Side-chain changes in an antibody Fv directed at a plasmid stabilization protein

A phenylalanine on a strand near the N terminus marks the site on this target, a plasmid stabilization protein from Prolixibacteraceae. Nonpolar helical residues lie nearby, with lysines and acidic residues around them. All structures and effects described here come from computational prediction, and none is measured.

Target sequence: MKLEFRNSFLKDVKKVKQATIKSLIKTIIEACEQADTISDIPHCEPLQSRGKFFKIKHGQYRFGVYIDKGAVEFLKFGTRQNFYNDFPPF

Starting Fv: VH: QVQLKQSDAELVKPGASVKISCKASGYDFTDDQLHWVKQKPEQGLDWIGYIITFVDMIKYNEKFKDKVTLTADKSSSTASMHLNSLTSEDSAVYFCKRVYGNLEYWGQGTTLTVSS VL: DILMTQSHKFMSTSVGDRVSITCKASQDVSEFLAWYQQKPGRSPKVLIYSASNRYTGVPDRFTGSGSGTDFTLTISNVQSEDLTDYFCQQERHVPYTFGVGTKLELK

The predicted pose of the binder on its target:
Amino acid sequence: MKLEFRNSFLKDVKKVKQATIKSLIKTIIEACEQADTISDIPHCEPLQSRGKFFKIKHGQYRFGVYIDKGAVEFLKFGTRQNFYNDFPPF
Amino acid sequence: QVQLKQSDAELVKPGASVKISCKASGYDFTDDQLHWVKQKPEQGLDWIGYIITFVDMIKYNEKFKDKVTLTADKSSSTASMHLNSLTSEDSAVYFCKRVYGNLEYWGQGTTLTVSS
Amino acid sequence: DILMTQSHKFMSTSVGDRVSITCKASQDVSEFLAWYQQKPGRSPKVLIYSASNRYTGVPDRFTGSGSGTDFTLTISNVQSEDLTDYFCQQERHVPYTFGVGTKLELK
């Protein structure tokens, strides 16, 4: 799918110092780029029954994404403990 | 103001290698995608590949994967394209392009001439 | 690779006319198509992104339409500065392929 990155996601990623966590972020971005449909993205779950906001889960980490018309927009990165404070953005 | 300044025109011999650089200013170099495009005279444009600078993710057009190596240097805010084993088919204008959301910023182009 | 076909390499028009440039994708690209203008010796300039959205500073006479495989750039009230090259590019699937271009010429 086409990749898009919101400034909120970029700010979250820039706080990451550990190489293993950066490698995870890269791996999730690659999976989204290679995916043709939502079902091709591992551990991708909707946040609402009709919405276009999804979460991608890996261990304690969460990626907030907006998926529509073959594009994935990355909105948020965090831990399960703090991710749901600001996501979804409504 | 966002600017992409590309290196000067190159005249090189067949079989050589060359580096074409793209120096970014006016924004955070780690924010976005940097794309490379080839244009031969009176021909179409070829998309070469991109680098996502904040995670060093690289994608190549398979047509160029054995010809081109893309790199980025955060300390100098410079993206580079390395071309190896040059032939006359590599003679072209090469552009770098920044993509940030729906925004696009183009370098001025670098003319590469491969001549025997 | 997705083949992008611009059926006319050359199109003749007059200042003040309305002209439509077409682009066809060999596969569905949804709305992920851009239109570029390029003047001789210059970098490409984006006119339209996501099939129908005018880029900032692009005059209202430029209109993009279509989705899926069939796309159109329409230039209403053609100006003398519009007599140049136009390319489409799909941005759905790597590699992000371009059409070969359409040169708009004075009749």
């Amino acid at each position: 799918m086409k990749l898009e990155f919101r400034n909120s996601f970029l700010k979250d990623v820039k706080k990451v110092k550990q190489a293993t966590i950066k490698s995870l972020i890269k791996t999730i971005i690659e999976a989204c780029e290679q995916a043709d449909t939502i079902s091709d993205i591992p551990h991708c779950e909707p946040l609402q029954s009709r919405g276009k906001f999804f979460k991608i889960k890996h261990g304690q980490y969460r990626f907030g994404v907006y998926i529509d018309k073959g594009a994935v927009e990355f909105l948020k990165f965090g831990t399960r403990q703090n991710f749901y404070n600001d996501f979804p953005p409504f | 103001q966002v600017q992409l300044k590309q290196s000067d025109a190159e005249l090189v011999k067949p079989g050589a290698s060359v580096k074409i650089s793209c120096k970014a200013s006016g924004y955070d170099f780690t924010d976005d995608q940097l794309h490379w495009v080839k244009q031969k005279p009176e021909q179409g444009l070829d998309w070469i590949g991109y680098i996502i600078t904040f995670v060093d993710m690289i994608k190549y057009n398979e047509k160029f994967k054995d010809k081109v190596t893309l790199t980025a240097d955060k300390s100098s805010s410079t993206a580079s394209m390395h071309l190896n084993s040059l032939t006359s088919e590599d003679s072209a204008v090469y552009f770098c392009k920044r993509v940030y959301g729906n925004l696009e910023y183009w370098g001025q182009g670098t003319t590469l001439t491969v001549s025997s | 690779d997705i083949l992008m076909t611009q059926s006319h390499k050359f199109m003749s028009t007059s200042v003040g006319d309305r002209v439509s440039i077409t682009c066809k994708a060999s596969q569905d690209v949804s709305e992920f198509l851009a239109w570029y203008q390029q003047k001789p010796g210059r970098s490409p300039k984006v006119l339209i992104y996501s099939a129908s959205n005018r880029y900032t500073g692009v005059p209202d006479r430029f209109t993009g339409s279509g989705s899926g495989t069939d796309f159109t750039l329409t230039i209403s009230n053609v100006q003398s500065e519009d007599l140049t090259d136009y390319f489409c590019q799909q941005e759905r699937h790597v590699p992000y392929t371009f059409g070969v271009g359409t040169k708009l010429e004075l009749k």

Binder residues are labelled HC (heavy chain) or LC (light chain), and unlabelled residues belong to the target. Numbering is sequential along each chain. Each mutant is made from and compared with the reference, the best design so far. Initially, HC Ile52 and HC Phe54 rest on Phe5, while LC Phe32 lies against Lys2 and the region around Gly70.

(1) After HC D28Y + LC S30Q, the binder is predicted to hold the target far more loosely than the reference does. HC Asp28 forms a salt bridge with Lys14, which a neutral tyrosine cannot replace, and LC Ser30 hydrogen-bonds to the Lys69 backbone. The mutant has no reliable pose, and either change could be responsible.

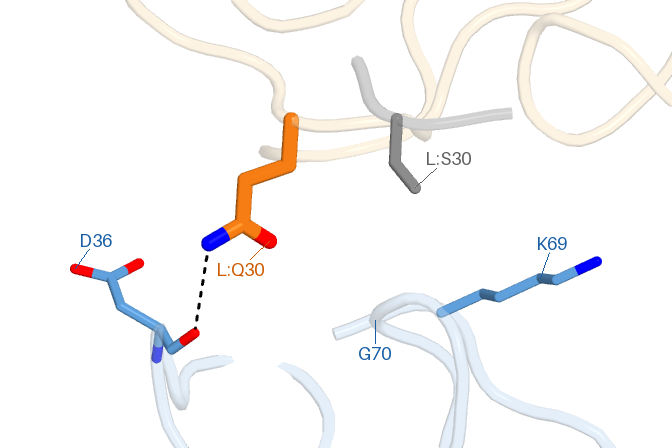
LC S30Q beside target Asp36, Lys69 and Gly70, with the old side chain gray, the new one orange and target residues blue. In every panel, a dashed line is a polar contact in that particular model; the text goes by what most predictions agree on, which may be fewer bonds.

(2) The modelled grip of HC F54W + HC Y100V on the target loosens greatly. In the reference, HC Phe54 sits among Phe5, Phe9, Leu10, Val13 and Ile29, whereas HC Tyr100 only grazes Asn7 and Leu10. Tryptophan may be too bulky for this nonpolar patch, but the mutant cannot be placed with confidence and the valine may contribute.

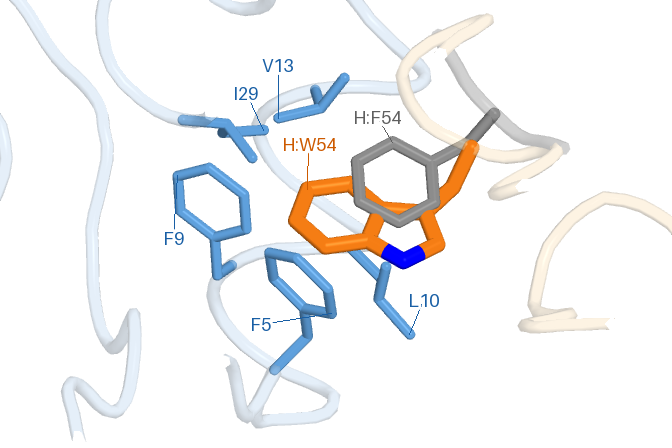
HC F54W laid onto the reference pose, with target Phe5, Phe9, Leu10, Val13 and Ile29.

(3) HC I52W + HC M57A weakens predicted binding. HC Ile52 ordinarily touches Phe5, and HC Met57 lies along the helix at Lys26, Ile29, Glu30 and Glu33. The mutant's position is uncertain, so crowding by tryptophan and loss of helix coverage with alanine are both only possibilities.

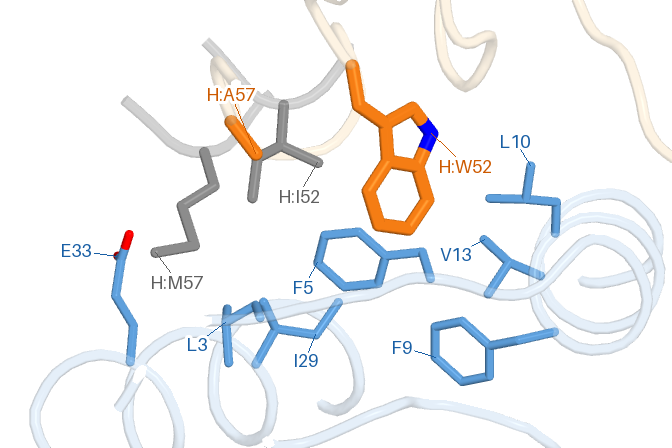
HC I52W + HC M57A near target Leu3, Phe5, Ile29 and Glu33.

(4) For LC F32N + LC E91S, the computed affinity improves greatly, and this mutant becomes the reference. LC Asn32 keeps the former ring's contact with Lys2 and hydrogen-bonds to the Gly70 backbone, giving up packing against Lys69, Gly70 and Ala71. LC Ser91 touches Lys2 without the glutamate's salt bridge. LC Arg92 now reaches Met1, Gly70 and the Asp36 backbone, although the LC Ser30 hydrogen bond and some packing on Glu33 disappear. Smaller polar side chains may let the light chain settle against exposed backbone.

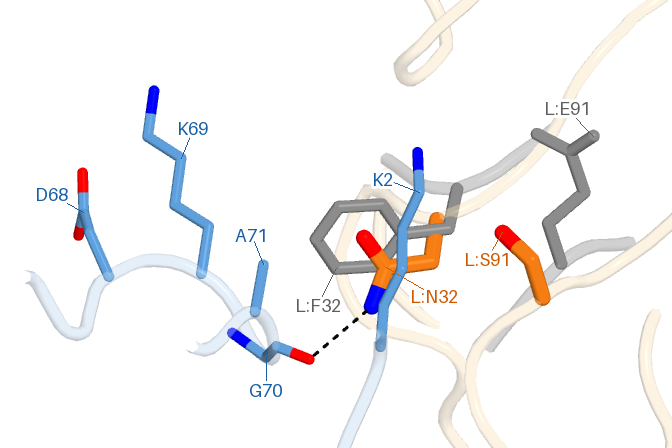
LC F32N + LC E91S with target Lys2, Lys69, Gly70 and Ala71.

(5) Once HC G101M + LC H93K is in place, the binder is expected to bind more tightly, and both changes are carried forward. HC Met101 brushes Phe5, Arg6 and Glu73, where glycine has no stable contact. LC Lys93 trades the histidine's hydrogen bond to Asp36 for a faint touch. A positive charge may suit that aspartate, but these contacts do not readily explain the gain.

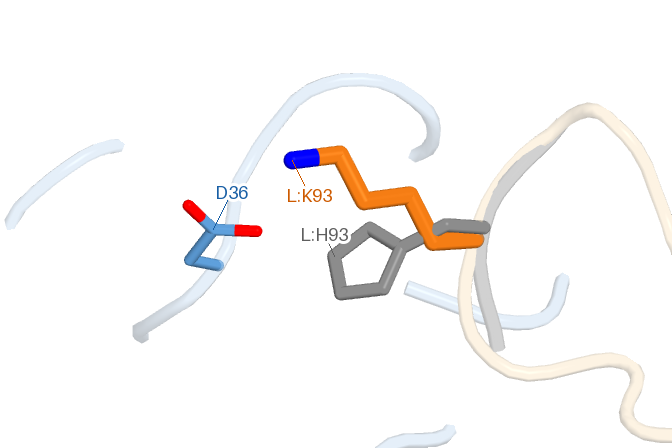
LC H93K beside target Asp36.

(6) After HC V55G + LC S91N, the predicted hold on the target is much looser. HC Val55 packs against Ile25 and Ile29, while glycine merely skims Lys26. LC Asn91 still touches Lys2, but LC Ser30 leaves Lys69 and LC Arg92 leaves Met1. Despite new packing at Glu73 and Gly70, removing nonpolar cover from the helix is a plausible cost.

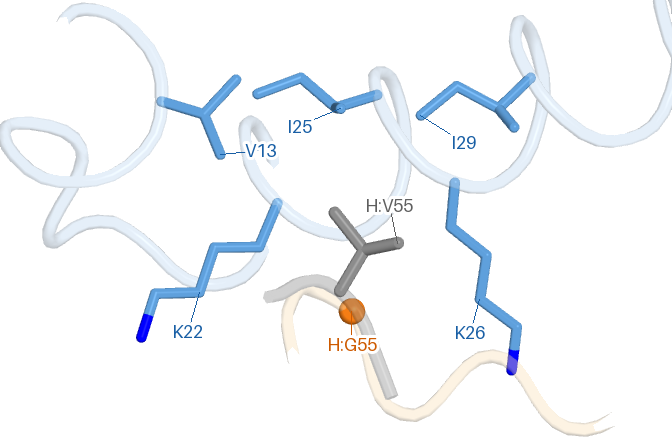
HC V55G with target Val13, Lys22, Ile25, Lys26 and Ile29.

(7) The grip of HC F54Y + HC V55A is predicted to loosen sharply. HC Tyr54 retains Phe5 and Leu10 but loses Phe9 and Val13. HC Ala55 gives up the valine's packing on Ile25 and Ile29, only grazing Lys26 and Ile29. An added hydroxyl and a shortened side chain could each fit this nonpolar surface less well.

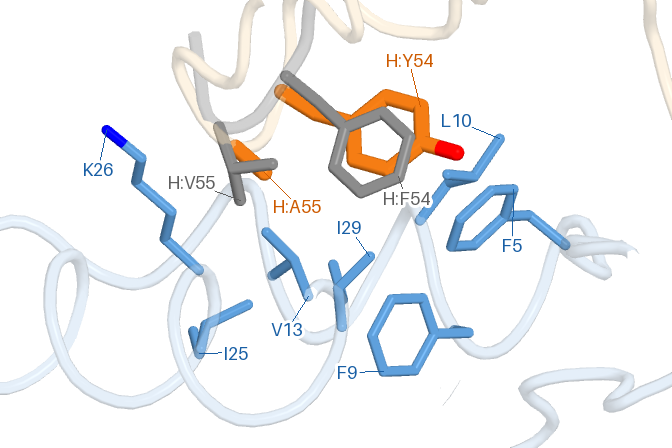
HC F54Y + HC V55A with target Phe5, Phe9, Leu10, Val13, Ile25 and Ile29.

(8) HC Q33I + HC M101V has essentially no effect on predicted binding, and the reference stays. HC Ile33 keeps the glutamine's contact with Phe5 but cannot form its hydrogen bond to the Leu3 backbone. HC Val101, like methionine, is only marginally engaged, and HC Tyr100 gains a hydrogen bond to Asn7. The losses are either minor or compensated.

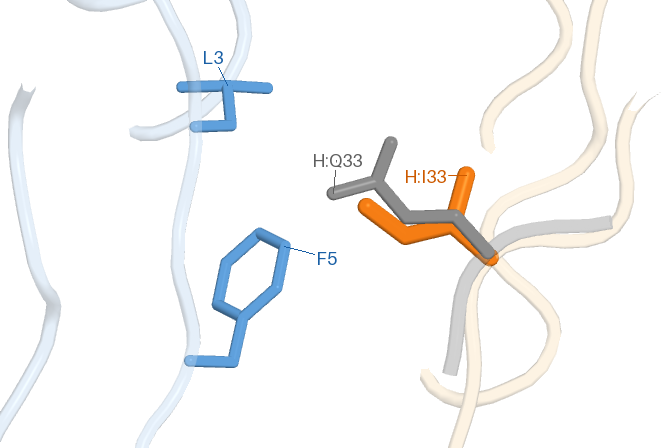
HC Q33I beside target Leu3 and Phe5.

(9) For HC F54L + HC M57R, the modelled affinity declines. HC Leu54 contacts Leu10, Val13 and Lys14, leaving Phe5 and Phe9. HC Arg57 preserves the methionine's packing and adds salt bridges to Glu30 and Glu33. HC Tyr50 also engages Glu33, but HC Lys59 loses its bridge there and HC Val55 leaves Ile29. The new charge may largely displace an existing partner.

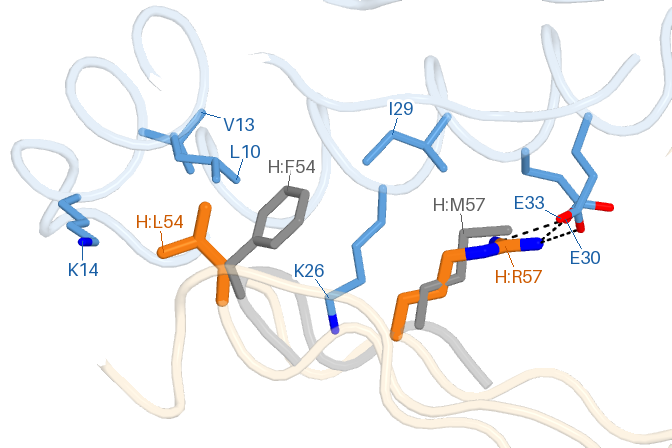
HC F54L + HC M57R with target Leu10, Val13, Lys14, Glu30 and Glu33.

(10) Once HC F54V + HC V55E is introduced, the binder is expected to bind far more loosely. No dependable pose emerges. Valine has less reach than the ring that spans Phe5 to Val13, and glutamate would put a charge where HC Val55 meets Ile25 and Ile29, which is probably costly.

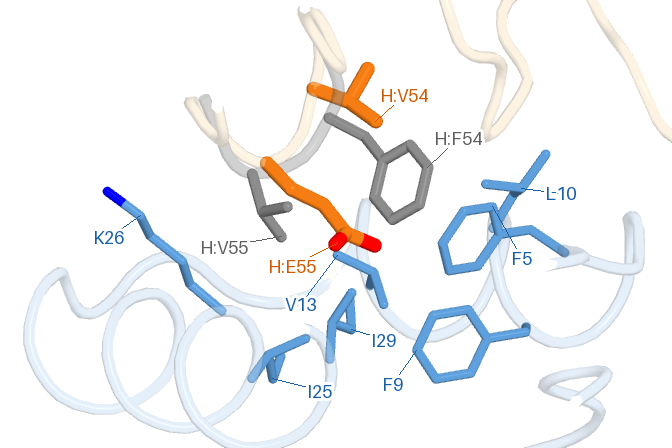
HC F54V + HC V55E laid onto the reference pose, with target Phe5, Leu10, Val13, Ile25 and Ile29.

(11) After HC I52V + LC R92L, the binder holds the target much more loosely in the model. HC Val52 still touches Phe5. LC Leu92 keeps Gly70 but loses the arginine's contact with Met1 and its hydrogen bond to the Asp36 backbone, while the LC Asn32 hydrogen bond shifts from Gly70 to Lys69. The arginine's length and hydrogen bonding seem the likelier loss, although neither change is tested alone.

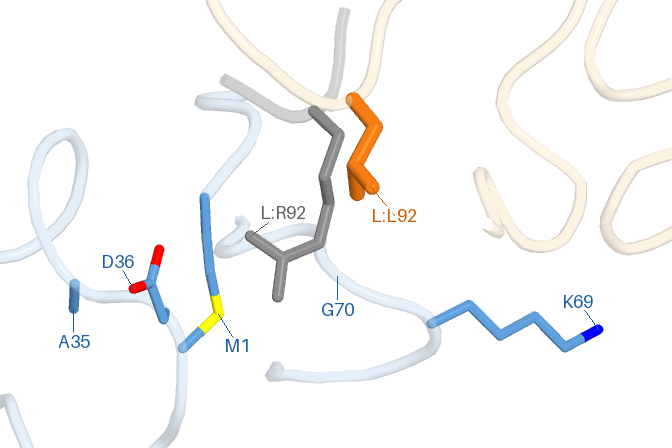
LC R92L with target Met1, Ala35, Asp36, Lys69 and Gly70.

(12) The computed grip of HC I52L + LC Y96H tightens, making this mutant the reference. HC Leu52 reaches Ile29 as well as Phe5, while LC His96 gives up the tyrosine's faint contact with Glu33. HC Thr30 and HC Asp31 gain contacts with Lys14, and HC Tyr50 hydrogen-bonds to Glu33. HC Phe54 leaves Phe9 and Val13, and HC Val55 leaves Ile29. Leucine's different branching may help reseat the heavy chain between strand and helix.

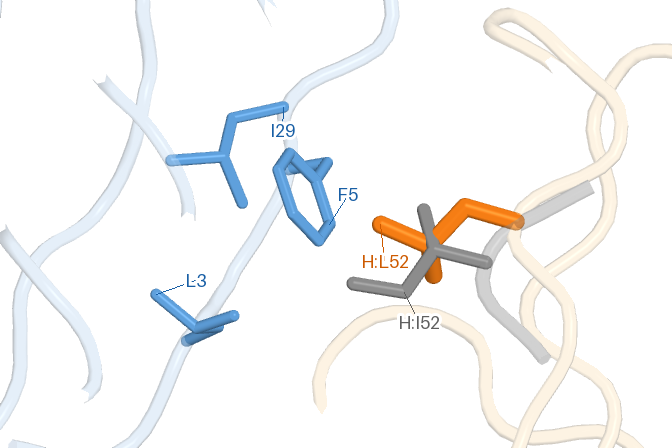
HC I52L with target Leu3, Phe5 and Ile29.

(13) HC Q33I + HC F54Y is predicted to weaken binding. HC Ile33 packs on Phe5, which the glutamine now only brushes, and HC Tyr54 adds Val13 to the ring's contacts. However, the recent gains at Lys14 vanish, HC Asp56 loses a salt bridge to Lys22, and HC Lys74 approaches that like charge. Since HC Q33I appears tolerated in mutant 8, the tyrosine is the stronger suspect.

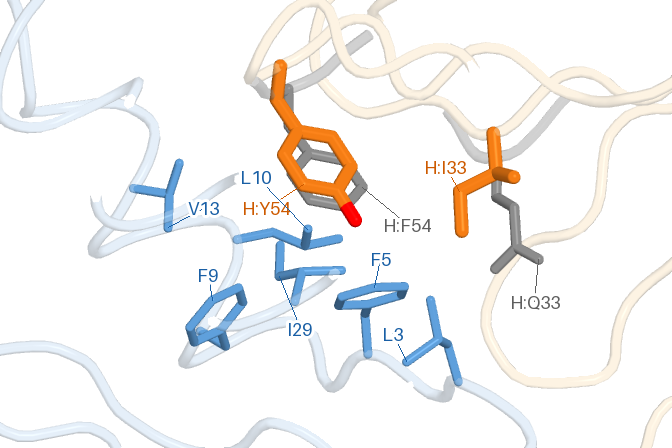
HC Q33I + HC F54Y with target Leu3, Phe5, Leu10 and Val13.

(14) For HC Y50D + HC V55F, the expected affinity declines steeply. HC Asp50 replaces the tyrosine's hydrogen bond and packing at Glu33 with a nearby like charge. HC Phe55 keeps the valine's contacts with Val13, Ile25 and Lys26 and adds Lys22, but HC Asp56 loses its salt bridge and HC Leu52 leaves Ile29. Repulsion and excess bulk may both contribute.

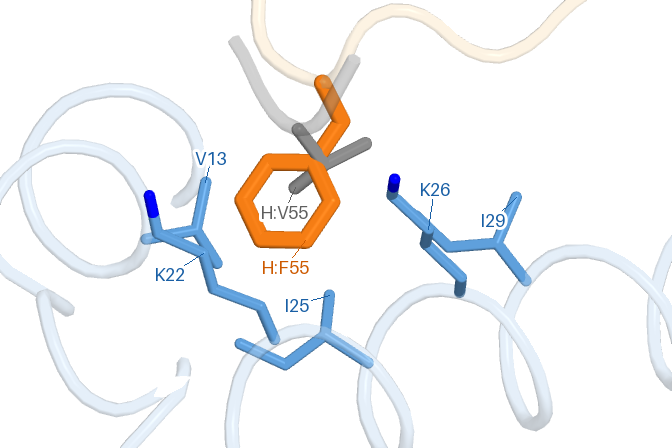
HC V55F with target Val13, Lys22, Ile25, Lys26 and Ile29.

(15) Once HC V55N + HC D56S is made, predicted binding is far looser, and the pose is unreliable. Asparagine would bring a polar amide to the valine's place against Val13 and Ile25. Serine cannot reproduce the HC Asp56 salt bridge to Lys22, though it could in principle retain the backbone hydrogen bond to Lys26.

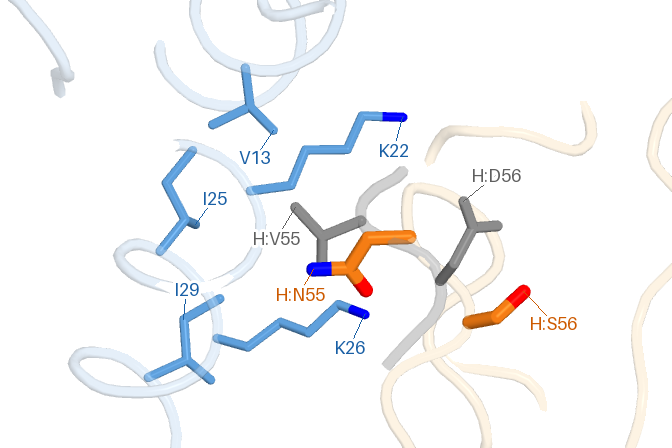
HC V55N + HC D56S laid onto the reference pose, with target Val13, Lys22, Ile25 and Lys26.

(16) After HC D31S + HC F54P, the binder is predicted to hold the target about as tightly as the reference, which is retained. HC Ser31 keeps Leu10 and replaces the salt bridge to Lys14 with a hydrogen bond. HC Pro54 leaves Phe5 and lies against Leu10, Val13 and Lys14. New packing on Arg6 and Glu33 may offset losses at Ile29 and Lys26. An aromatic ring at HC position 54 thus seems dispensable in this setting.

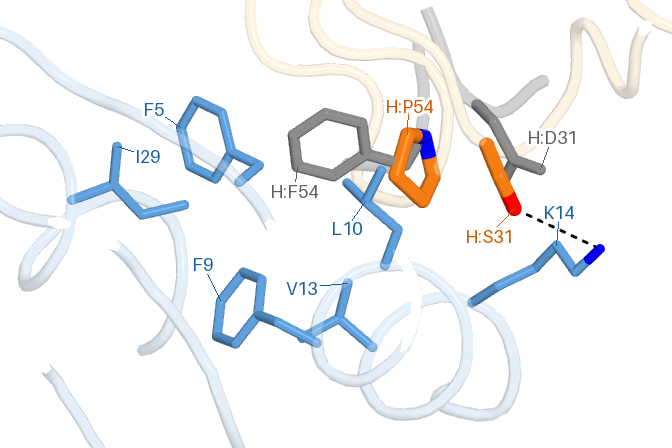
HC D31S + HC F54P with target Phe5, Leu10, Val13 and Lys14.

The best design overall is mutant 12, carrying HC I52L + HC G101M + LC F32N + LC E91S + LC H93K + LC Y96H. Its interface is confidently modelled, and it is predicted to bind far more tightly than the starting Fv.

Final Fv: VH: QVQLKQSDAELVKPGASVKISCKASGYDFTDDQLHWVKQKPEQGLDWIGYILTFVDMIKYNEKFKDKVTLTADKSSSTASMHLNSLTSEDSAVYFCKRVYMNLEYWGQGTTLTVSS VL: DILMTQSHKFMSTSVGDRVSITCKASQDVSENLAWYQQKPGRSPKVLIYSASNRYTGVPDRFTGSGSGTDFTLTISNVQSEDLTDYFCQQSRKVPHTFGVGTKLELK

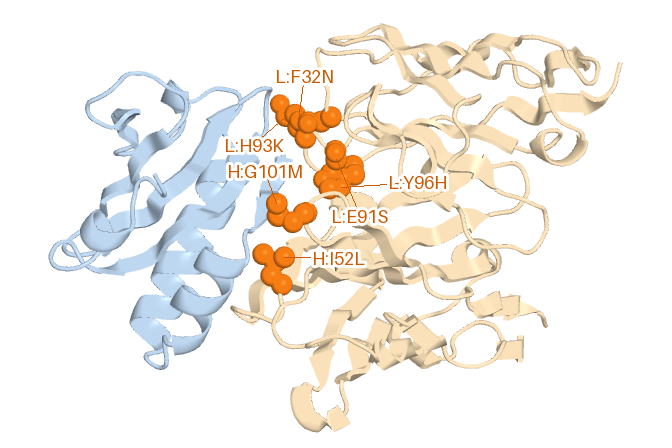
The final complex, with the target pale blue, the binder pale orange and side chains that differ from the start as orange spheres.

The predictions favor a closely fitted nonpolar center, with HC Leu52, HC Phe54 and HC Val55 covering Phe5, Leu10, Val13, Ile25 and Ile29, and HC Met57 along the helix. Around it they favor complementary charges: HC Asp28 and HC Asp31 for Lys14, HC Asp56 for Lys22, HC Lys59 for Glu30 and Glu33, LC Glu31 for Lys69, and LC Lys93 for Asp36. Near Lys2 and Gly70, they prefer the small polar pair LC Asn32 and LC Ser91, alongside the long, hydrogen-bonding LC Arg92.

Because every mutant combines changes, individual preferences remain inferences. The predictions argue against replacing HC Val55, whether with smaller, larger or polar residues, and against tryptophan at HC position 52 or 54. Tyrosine, leucine and valine at HC position 54 also accompany losses, with proline the only replacement that appears tolerated. An acid facing Glu33 and removal of LC Arg92 are likewise best avoided.